The target is the CRISPR-associated endoribonuclease Cas2 from Methanohalophilus sp. RSK, or possibly one domain of it. Its site combines a patch of helix and strand with an extended C-terminal tail.

Target sequence: MPSKYIVVAYDIENDRTRLQIADILQYYGLMRIQYSVFAGEVPSNKINELSSLLFGNSLAESDTITIFPLCKECQDKVITSEPLPQEIKHLSL

The starting design is an 85-residue minibinder: PSREEVPRLREVFRARVERLARELGFTVQPNLGPWDDDRIQANAHIRDPRGLSANFIARAPPSEENARRAARLMFEEFRRERRAA

Here is the predicted structure of the unmutated complex.
Amino acid sequence: MPSKYIVVAYDIENDRTRLQIADILQYYGLMRIQYSVFAGEVPSNKINELSSLLFGNSLAESDTITIFPLCKECQDKVITSEPLPQEIKHLSL
Amino acid sequence: PSREEVPRLREVFRARVERLARELGFTVQPNLGPWDDDRIQANAHIRDPRGLSANFIARAPPSEENARRAARLMFEEFRRERRAA
Repeated sequence: MPSKYIVVAYDIENDRTRLQIADILQYYGLMRIQYSVFAGEVPSNKINELSSLLFGNSLAESDTITIFPLCKECQDKVITSEPLPQEIKHLSL
Repeated sequence: PSREEVPRLREVFRARVERLARELGFTVQPNLGPWDDDRIQANAHIRDPRGLSANFIARAPPSEENARRAARLMFEEFRRERRAA
């Protein structure tokens, strides 16, 4: 199944909404890399569903959610103090 | 997988990964979610005290056995990589 590597960053004022955003991202298997930043692979056919759930929350005017798709080349160029969850080793059961 | 079974399997996977990490002195970031109609995806970031780390994914039919098996295989592979490093 085709997938996309994405990074999702958010700035959400309301605590309950912020927890709901994090719960959605965890449900889709993304890994938290910073307080308000998640990253990982998502099936391409689930991206619209994920986007709809994230933006379907009651966001305040100051709230933001941004989804950054990263191609493989861009993933290799990320500059970070901690390795991104990339170059993932796929194991067969 | 069903909406109810994903959180349960995530907890099974998380608990096993965290237990193994504690026993070996590693730091981990486990997660598990649906992948397609028939499979879950388990993933984990594993780091040792020296800073060697790796990211793992396993995709399999939803079951507690597969969640635990995924955790075991990730640690086996990580330990193999540590020996080669």

The binder's first helix and first two strands face the patch, around target Tyr27, Met31 and Pro43. Its third strand pairs with the tail at target Lys89 and Leu91, and its second helix lies against target Leu91 and Leu93. All structures and binding effects described here are computed, and none has been measured. Each variant is made from the best design so far, called the parent sequence, and every replacement is in the binder.

What does R16E+F56Y do, given that Arg16 in the first helix has no steady target contact and Phe56 in the third strand rests on target Lys89 and Leu91?

The pair is predicted to be harmless but brings no gain, so the parent sequence stays. Glu16 also lacks a steady partner, and Tyr56 touches the same residues as before, probably because the aromatic ring is preserved.

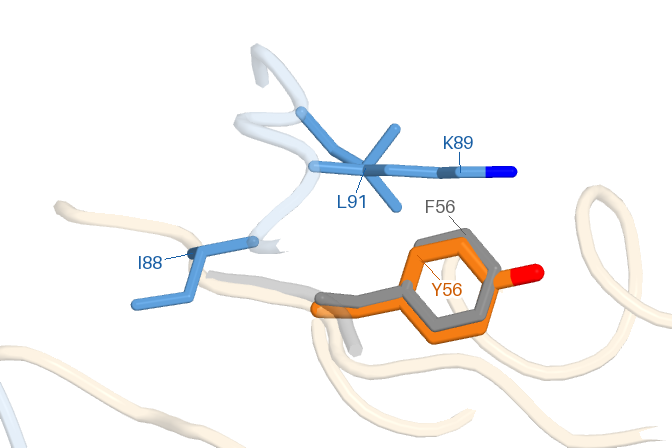
F56Y is shown with the old side chain in gray, the new one in orange, and target Ile88, Lys89 and Leu91 in blue. These views use one predicted model apiece and draw its polar contacts as dashes; the discussion ignores those that don't recur across predictions.

Binder Arg3, in a loop, grazes target Tyr27, while Glu81 in the second helix lies against target Lys89 and forms a salt bridge with it. How does R3V+E81D fare?

It ties with the parent sequence in silico and is not kept. Val3 remains peripheral, and the shorter Asp81 holds the salt bridge without the packing, which apparently matters little.

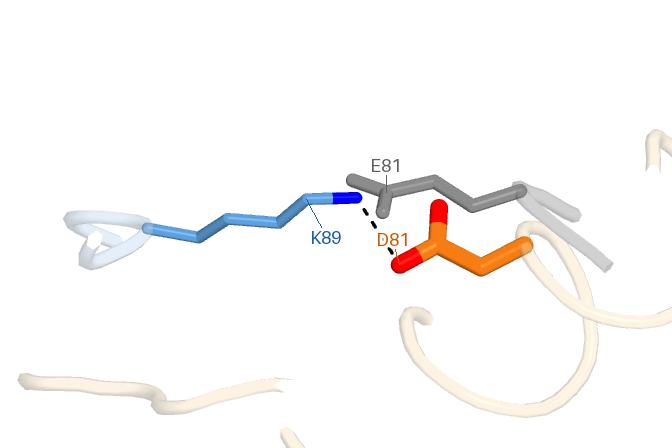
E81D is shown beside target Lys89.

What if E81K reverses the charge of the glutamate that pairs with target Lys89?

Predicted binding is essentially unchanged, and the parent sequence stands. Lys81 has no steady target contact, and binder Asn55 and Phe56 also lose contacts with Lys89. At the patch, a hydrogen bond from binder Asn31 to target Leu30 disappears as one from binder Gln41 to target Gly29 forms. The salt bridge seems dispensable.

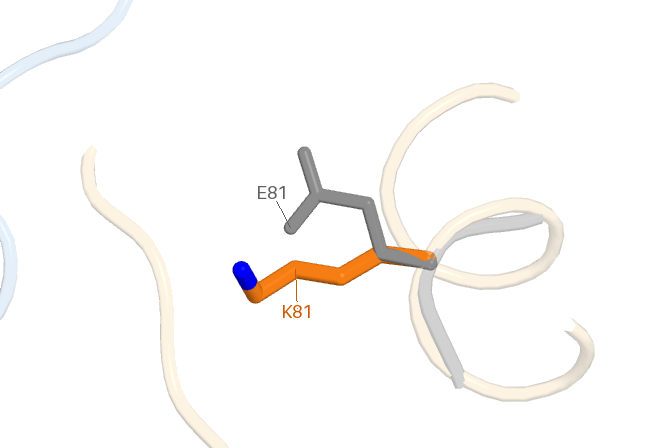
E81K is shown with the old binder laid onto the new pose and no target residue near enough to draw.

In the first strand, Asn31 touches target Gln26 and Gly29 and hydrogen-bonds to the backbone of Gln26 and Leu30. Arg10 in the first helix brushes target Gln26 and Tyr27. What follows from R10M+N31K?

This variant is predicted to diminish binding and is dropped. The model cannot place it reliably, so its contacts are unknown. A long, charged lysine may be unable to copy the compact amide's backbone bonds, though R10M could also contribute.

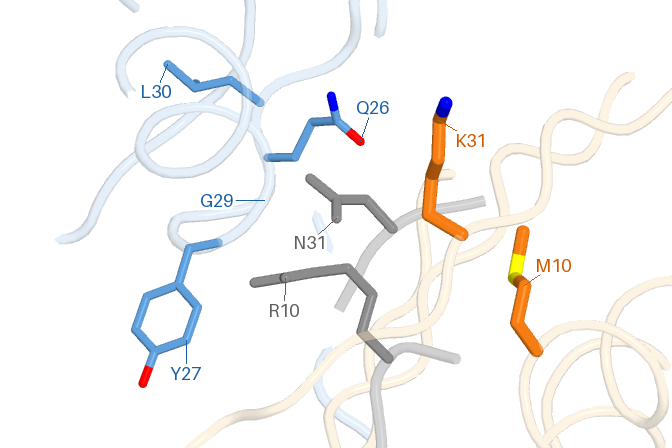
N31K and R10M are shown with target Gln26, Tyr27, Gly29 and Leu30.

In the third strand, Ile57 contacts target Ile88 and His90 while pairing with the backbone of Lys89 and Leu91, and Ala58 touches target Leu93. What is the effect of I57A+A58L?

It is predicted to boost binding greatly, and this variant becomes the parent sequence. Ala57 gives up side-chain packing but keeps the backbone pairing, while Leu58 reaches both Leu91 and Leu93. Binder Arg10 gains a hydrogen bond to the backbone of target Tyr27, although binder Asn31 and Ala70 lose some packing. Better hydrophobic filling between the tail's leucines is a plausible cause, but neither replacement is tested alone.

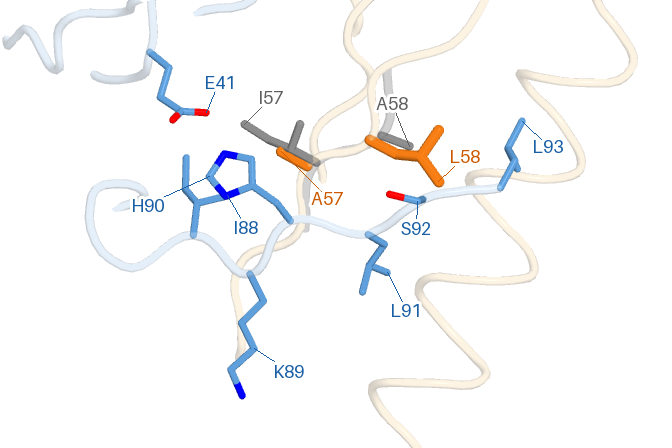
I57A+A58L is shown with target Glu41 and the tail from Ile88 to Leu93.

Asn55 in the third strand hydrogen-bonds to the backbone of target Leu84, sits against Pro85 and Ile88, and pairs with Lys89. Asn66 in the second helix meets target Leu93. How does N55D+N66I compare?

It underperforms in silico and is set aside. Ile66 still meets Leu93, but Asp55 loses the Leu84 bond, and binder Arg10 and Ala60 lose contacts too. Aspartate lacks asparagine's side-chain hydrogen-bond donor, and its charge may suit these nonpolar neighbors poorly, though N66I may share the cost.

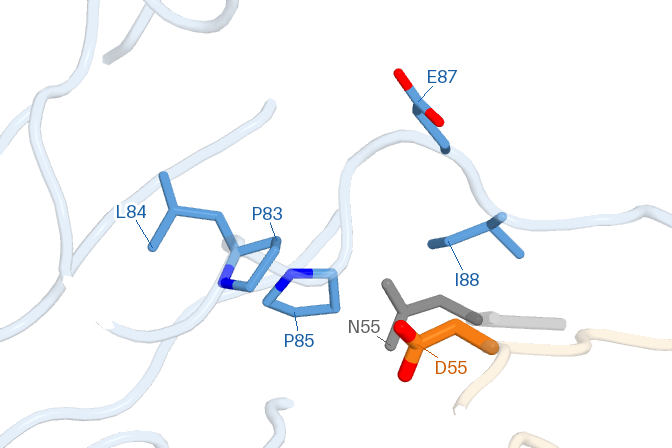
N55D is shown near target Leu84, Pro85 and Ile88.

What happens with L32G, at a first-strand leucine that only skims target Gln26, Tyr27 and Gly29?

The variant is less likely to bind, by the model, and is discarded. Gly32 makes a backbone hydrogen bond with Gln26, and some contacts appear elsewhere, but binder Val6 and Arg10 let go of target Tyr27, and binder Trp35 leaves target Ser3. Flexible glycine may loosen the strand that positions this face.

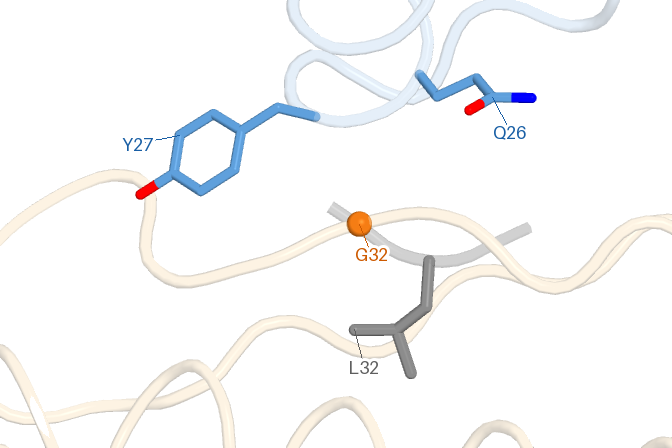
L32G is shown next to target Gln26 and Tyr27.

Trp35 in the first strand covers target Ser3, Glu41, Val42 and Pro43, and Leu73 in the second helix touches target Leu91. What comes of W35F+L73D?

The pair is predicted to be very harmful and is rejected. No dependable arrangement of the complex emerges. Phenylalanine may cover too little of the patch, aspartate may put a charge against a hydrophobic leucine, or both.

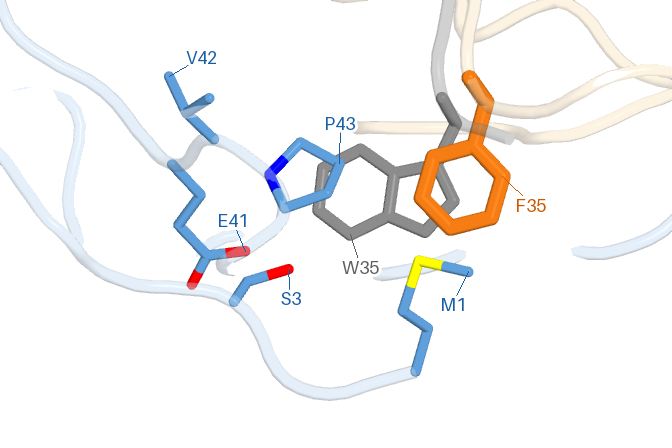
W35F is shown with target Ser3, Glu41, Val42 and Pro43.

How does R3Y+N55K perform, when binder Arg3 lightly touches target Tyr27 and binder Asn55 bonds to target Leu84 while lying along Pro85, Ile88 and Lys89?

It underperforms by a wide margin in silico, leaving the parent sequence in place. Tyr3 stays marginal, and Lys55 keeps its packing and strand pairing but not the Leu84 bond. Binder Arg47 loses its salt bridge to target Glu82, and Arg10 its bond to target Tyr27. Together with the aspartate variant, this suggests that position 55 dislikes either charge, although both tests include another replacement.

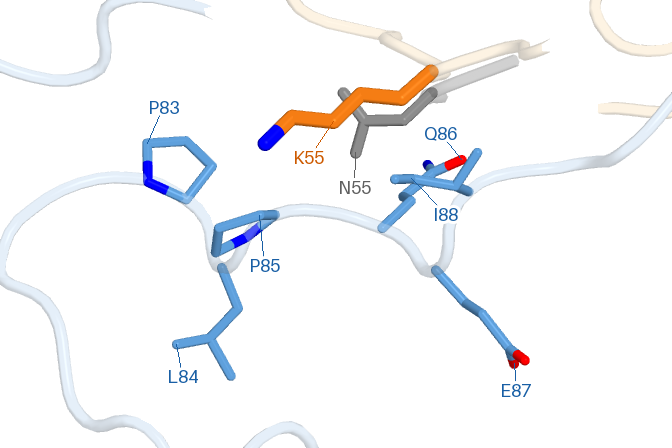
N55K is shown along the target stretch from Pro83 to Ile88.

Gly33 in the first strand makes only glancing contact with target Tyr27, Tyr28 and Gly29. What does G33M bring?

The replacement is predicted to diminish binding and is not adopted. Met33 does settle against all of those residues, and new bonds reach target Gln86, but binder Val6 and Arg10 lose Tyr27 and binder Asn31 loses Gly29. The added bulk may displace its neighbors, so more local contact need not mean a better fit.

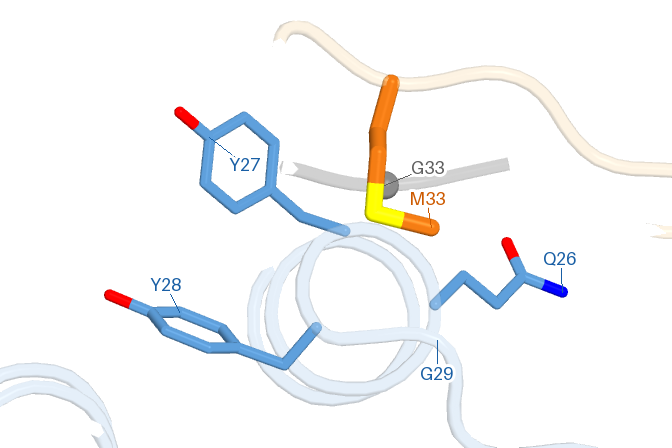
G33M is shown with target Gln26, Tyr27, Tyr28 and Gly29.

What results when E81F puts an aromatic ring in place of the glutamate that touches and ion-pairs with target Lys89?

The model rates this variant less likely to bind, and it is dropped. Phe81 and binder Ala54 both lean on Lys89, while the salt bridge and binder Arg10's bond to target Tyr27 vanish. Since E81K loses the bridge harmlessly in the earlier parent sequence, a large hydrophobic ring in a polar spot is the likelier problem.

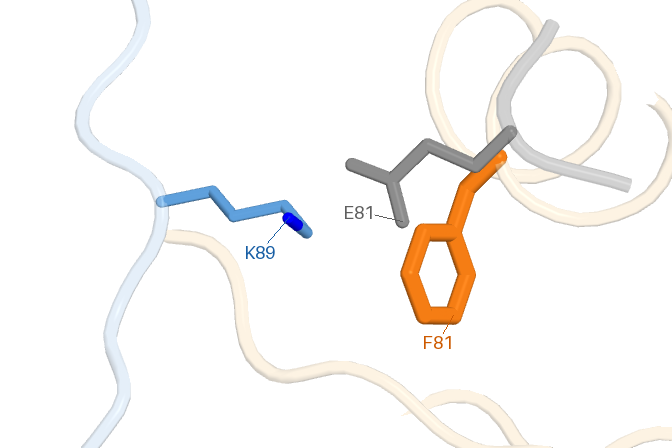
E81F is shown beside target Lys89.

Asn43 in the second strand now scarcely reaches target Gly29 and Met31, and binder Leu73 rests on target Leu91. What does N43V+L73I do?

It is predicted to be helpful, and the variant becomes the parent sequence. Val43 packs against Met31, and Ile73 spans target Leu91 and Leu93. These hydrophobic gains seem to outweigh the loss of binder Asn55's bond to target Leu84 and binder Met74's contact with Leu91, but the credit cannot be divided between the replacements.

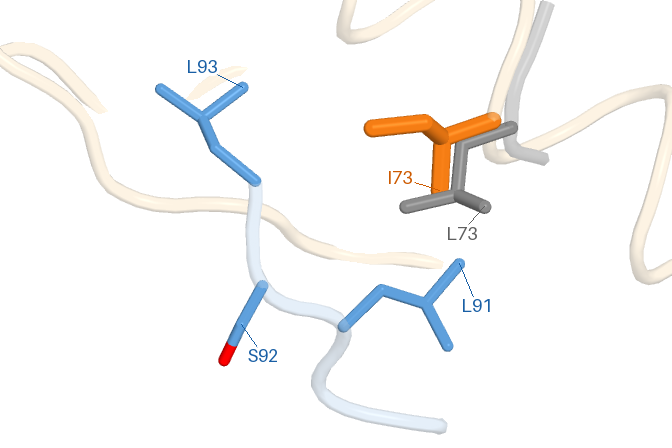
L73I is shown with target Leu91, Ser92 and Leu93.

Binder Arg10 bonds to the backbone of target Tyr27, and binder Leu58 lies along target Leu91, Ser92 and Leu93. How does R10L+L58I fare?

It is about as likely to bind as the parent sequence, by the model, and is not kept. Leu10 has no steady partner, Ile58 holds both leucines, and binder Asn55 regains its bond to target Leu84. The Arg10 bond therefore looks optional, and a weak explanation for earlier setbacks.

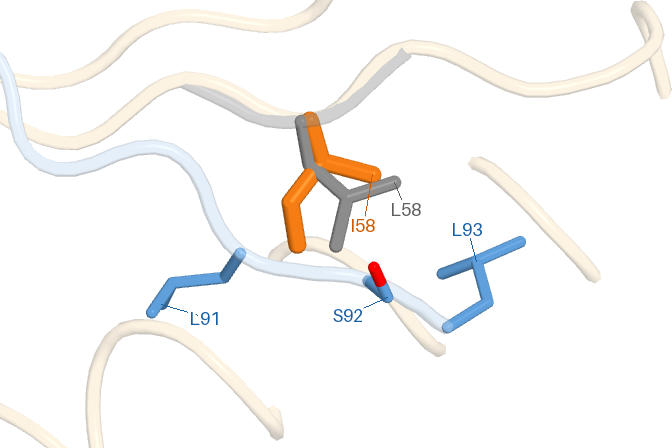
L58I is shown against target Leu91, Ser92 and Leu93.

What is the effect of Q29E, where the first-strand glutamine touches target Met31 and hydrogen-bonds to the backbone of target Arg32?

It is predicted to diminish binding sharply and is rejected. Glu29 keeps the Met31 contact but loses the hydrogen bond. Because the two side chains have nearly the same shape, the likely cause is trading an amide donor for a negative charge beside the target backbone.

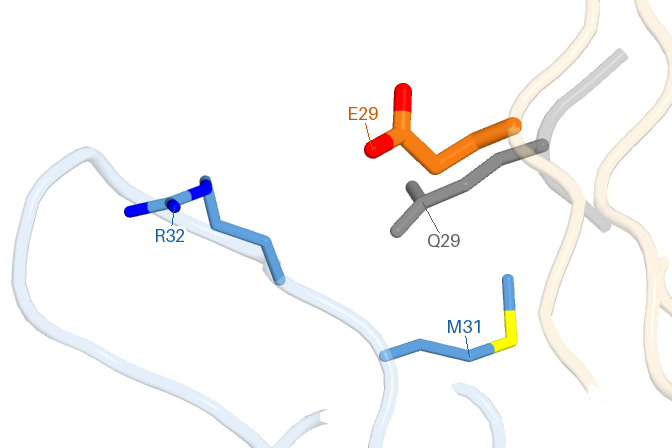
Q29E is shown with target Met31 and Arg32.

Pro34 in the first strand sits against target Tyr27. What happens with P34M?

This variant outperforms the parent sequence in silico and takes its place. Met34 contacts target Tyr27, Tyr28 and Lys46 and forms a backbone hydrogen bond with Tyr27. Binder Asp37 gains a salt bridge to Lys46, while binder Asn31 slips off target Gly29. Methionine probably helps through both its longer reach and the backbone NH that proline lacks.

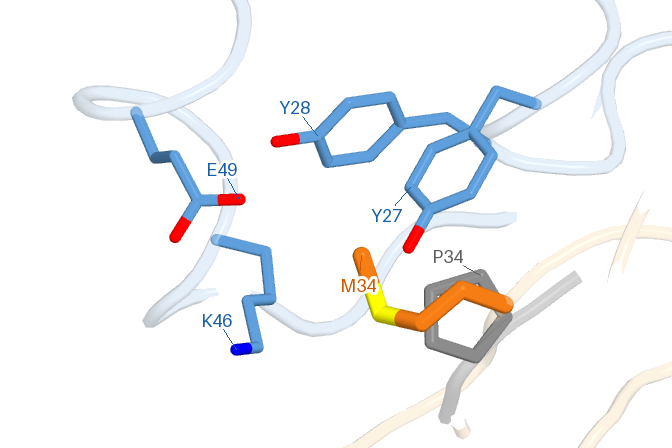
P34M is shown among target Tyr27, Tyr28, Lys46 and Glu49.

What does A54L change, at a third-strand alanine that just grazes target Lys89?

Its predicted effect is neutral, so the parent sequence stays. Leu54 now rests on Lys89, but contact with a flexible, charged side chain may be worth little.

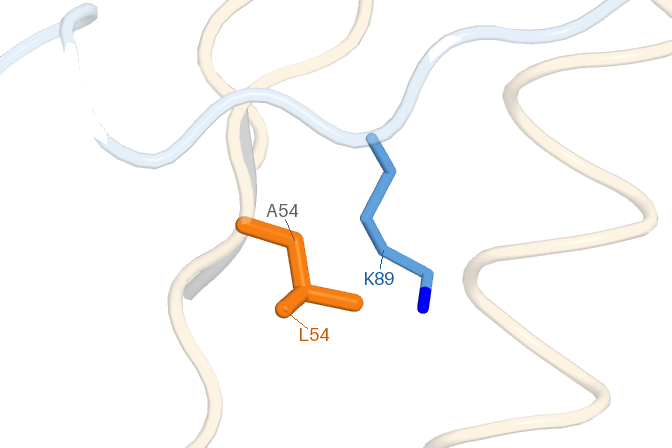
A54L is shown beside target Lys89.

Binder Arg3 brushes target Tyr27 and Leu53, and binder Leu58 contacts target Leu91, Ser92 and Leu93. How does R3P+L58I compare?

The pair is predicted to be harmless, with no advantage to carry forward. Pro3 hardly reaches Tyr27, and Ile58 again keeps the leucines while giving up Ser92. Position 3 seems permissive, and leucine and isoleucine appear interchangeable at 58.

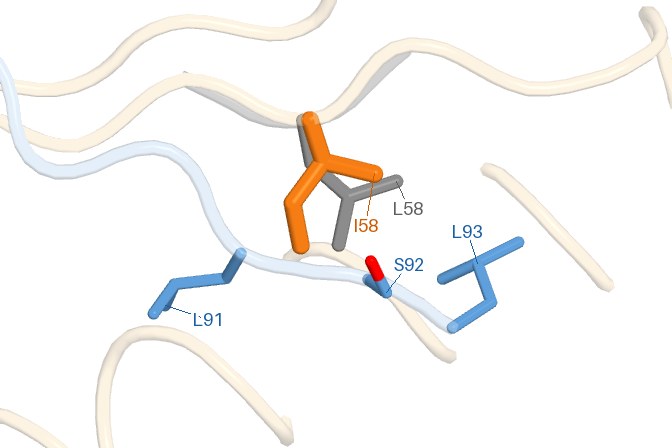
L58I is shown alongside target Leu91, Ser92 and Leu93.

What about L58Y+E77K, with binder Leu58 lying on target Leu91 through Leu93 and Glu77 in the second helix touching target Leu91?

It is predicted to be harmful and is set aside. Tyr58 retains both leucines, but Lys77 only skims target Lys89 and Leu91, and binder Ala60, Asn66 and Ile73 all lose Leu93. The larger ring may push the tail's end out of its seat, although the charge reversal could also contribute.

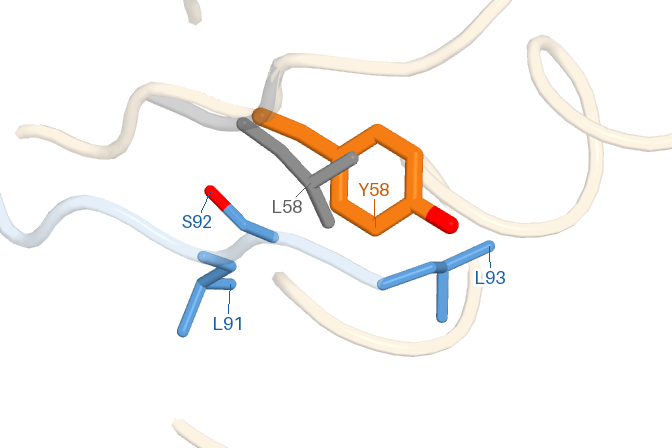
L58Y is shown with target Leu91, Ser92 and Leu93.

The best design overall carries P34M+N43V+I57A+A58L+L73I. It far outperforms the starting design in silico, and its interface is predicted with confidence.

Final sequence: PSREEVPRLREVFRARVERLARELGFTVQPNLGMWDDDRIQAVAHIRDPRGLSANFALRAPPSEENARRAARIMFEEFRRERRAA

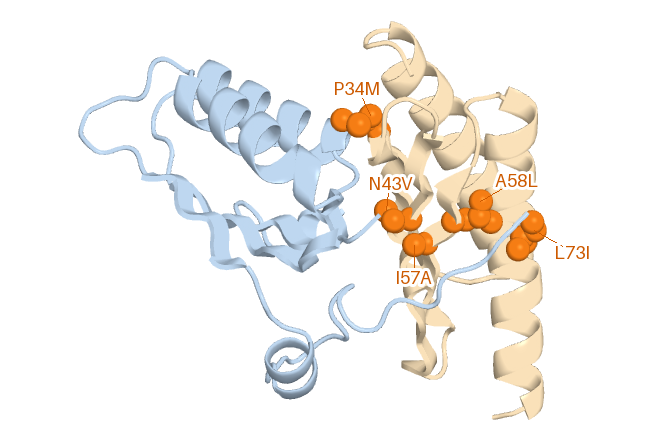
The final complex is shown with the target in pale blue, the binder in pale orange, and side chains that differ from the start as orange spheres.

The predictions favor a binder that pairs a strand with the target's tail and surrounds target Leu91 and Leu93 with medium-sized aliphatic side chains: leucine or isoleucine at binder position 58 and isoleucine at 73. Alanine suffices at 57, which pairs through its backbone. At the patch, they favor binder Met34 against target Tyr27, Tyr28 and Lys46, binder Val43 against target Met31, and the broad ring of binder Trp35 over target Val42 and Pro43. Neutral amides are preferred at binder positions 29, 31 and 55, near the target backbone, although Gln29's hydrogen bond is absent from the final model. Of these preferences, only those at 29 and 34 rest on single replacements.

The predictions argue against glutamate at binder position 29, glycine at 32, methionine's bulk at 33 and phenylalanine at 81. Less certainly, because the evidence comes from pairs, they discourage charge at 31, 55 or 73, a smaller ring at 35, and tyrosine at 58 with lysine at 77.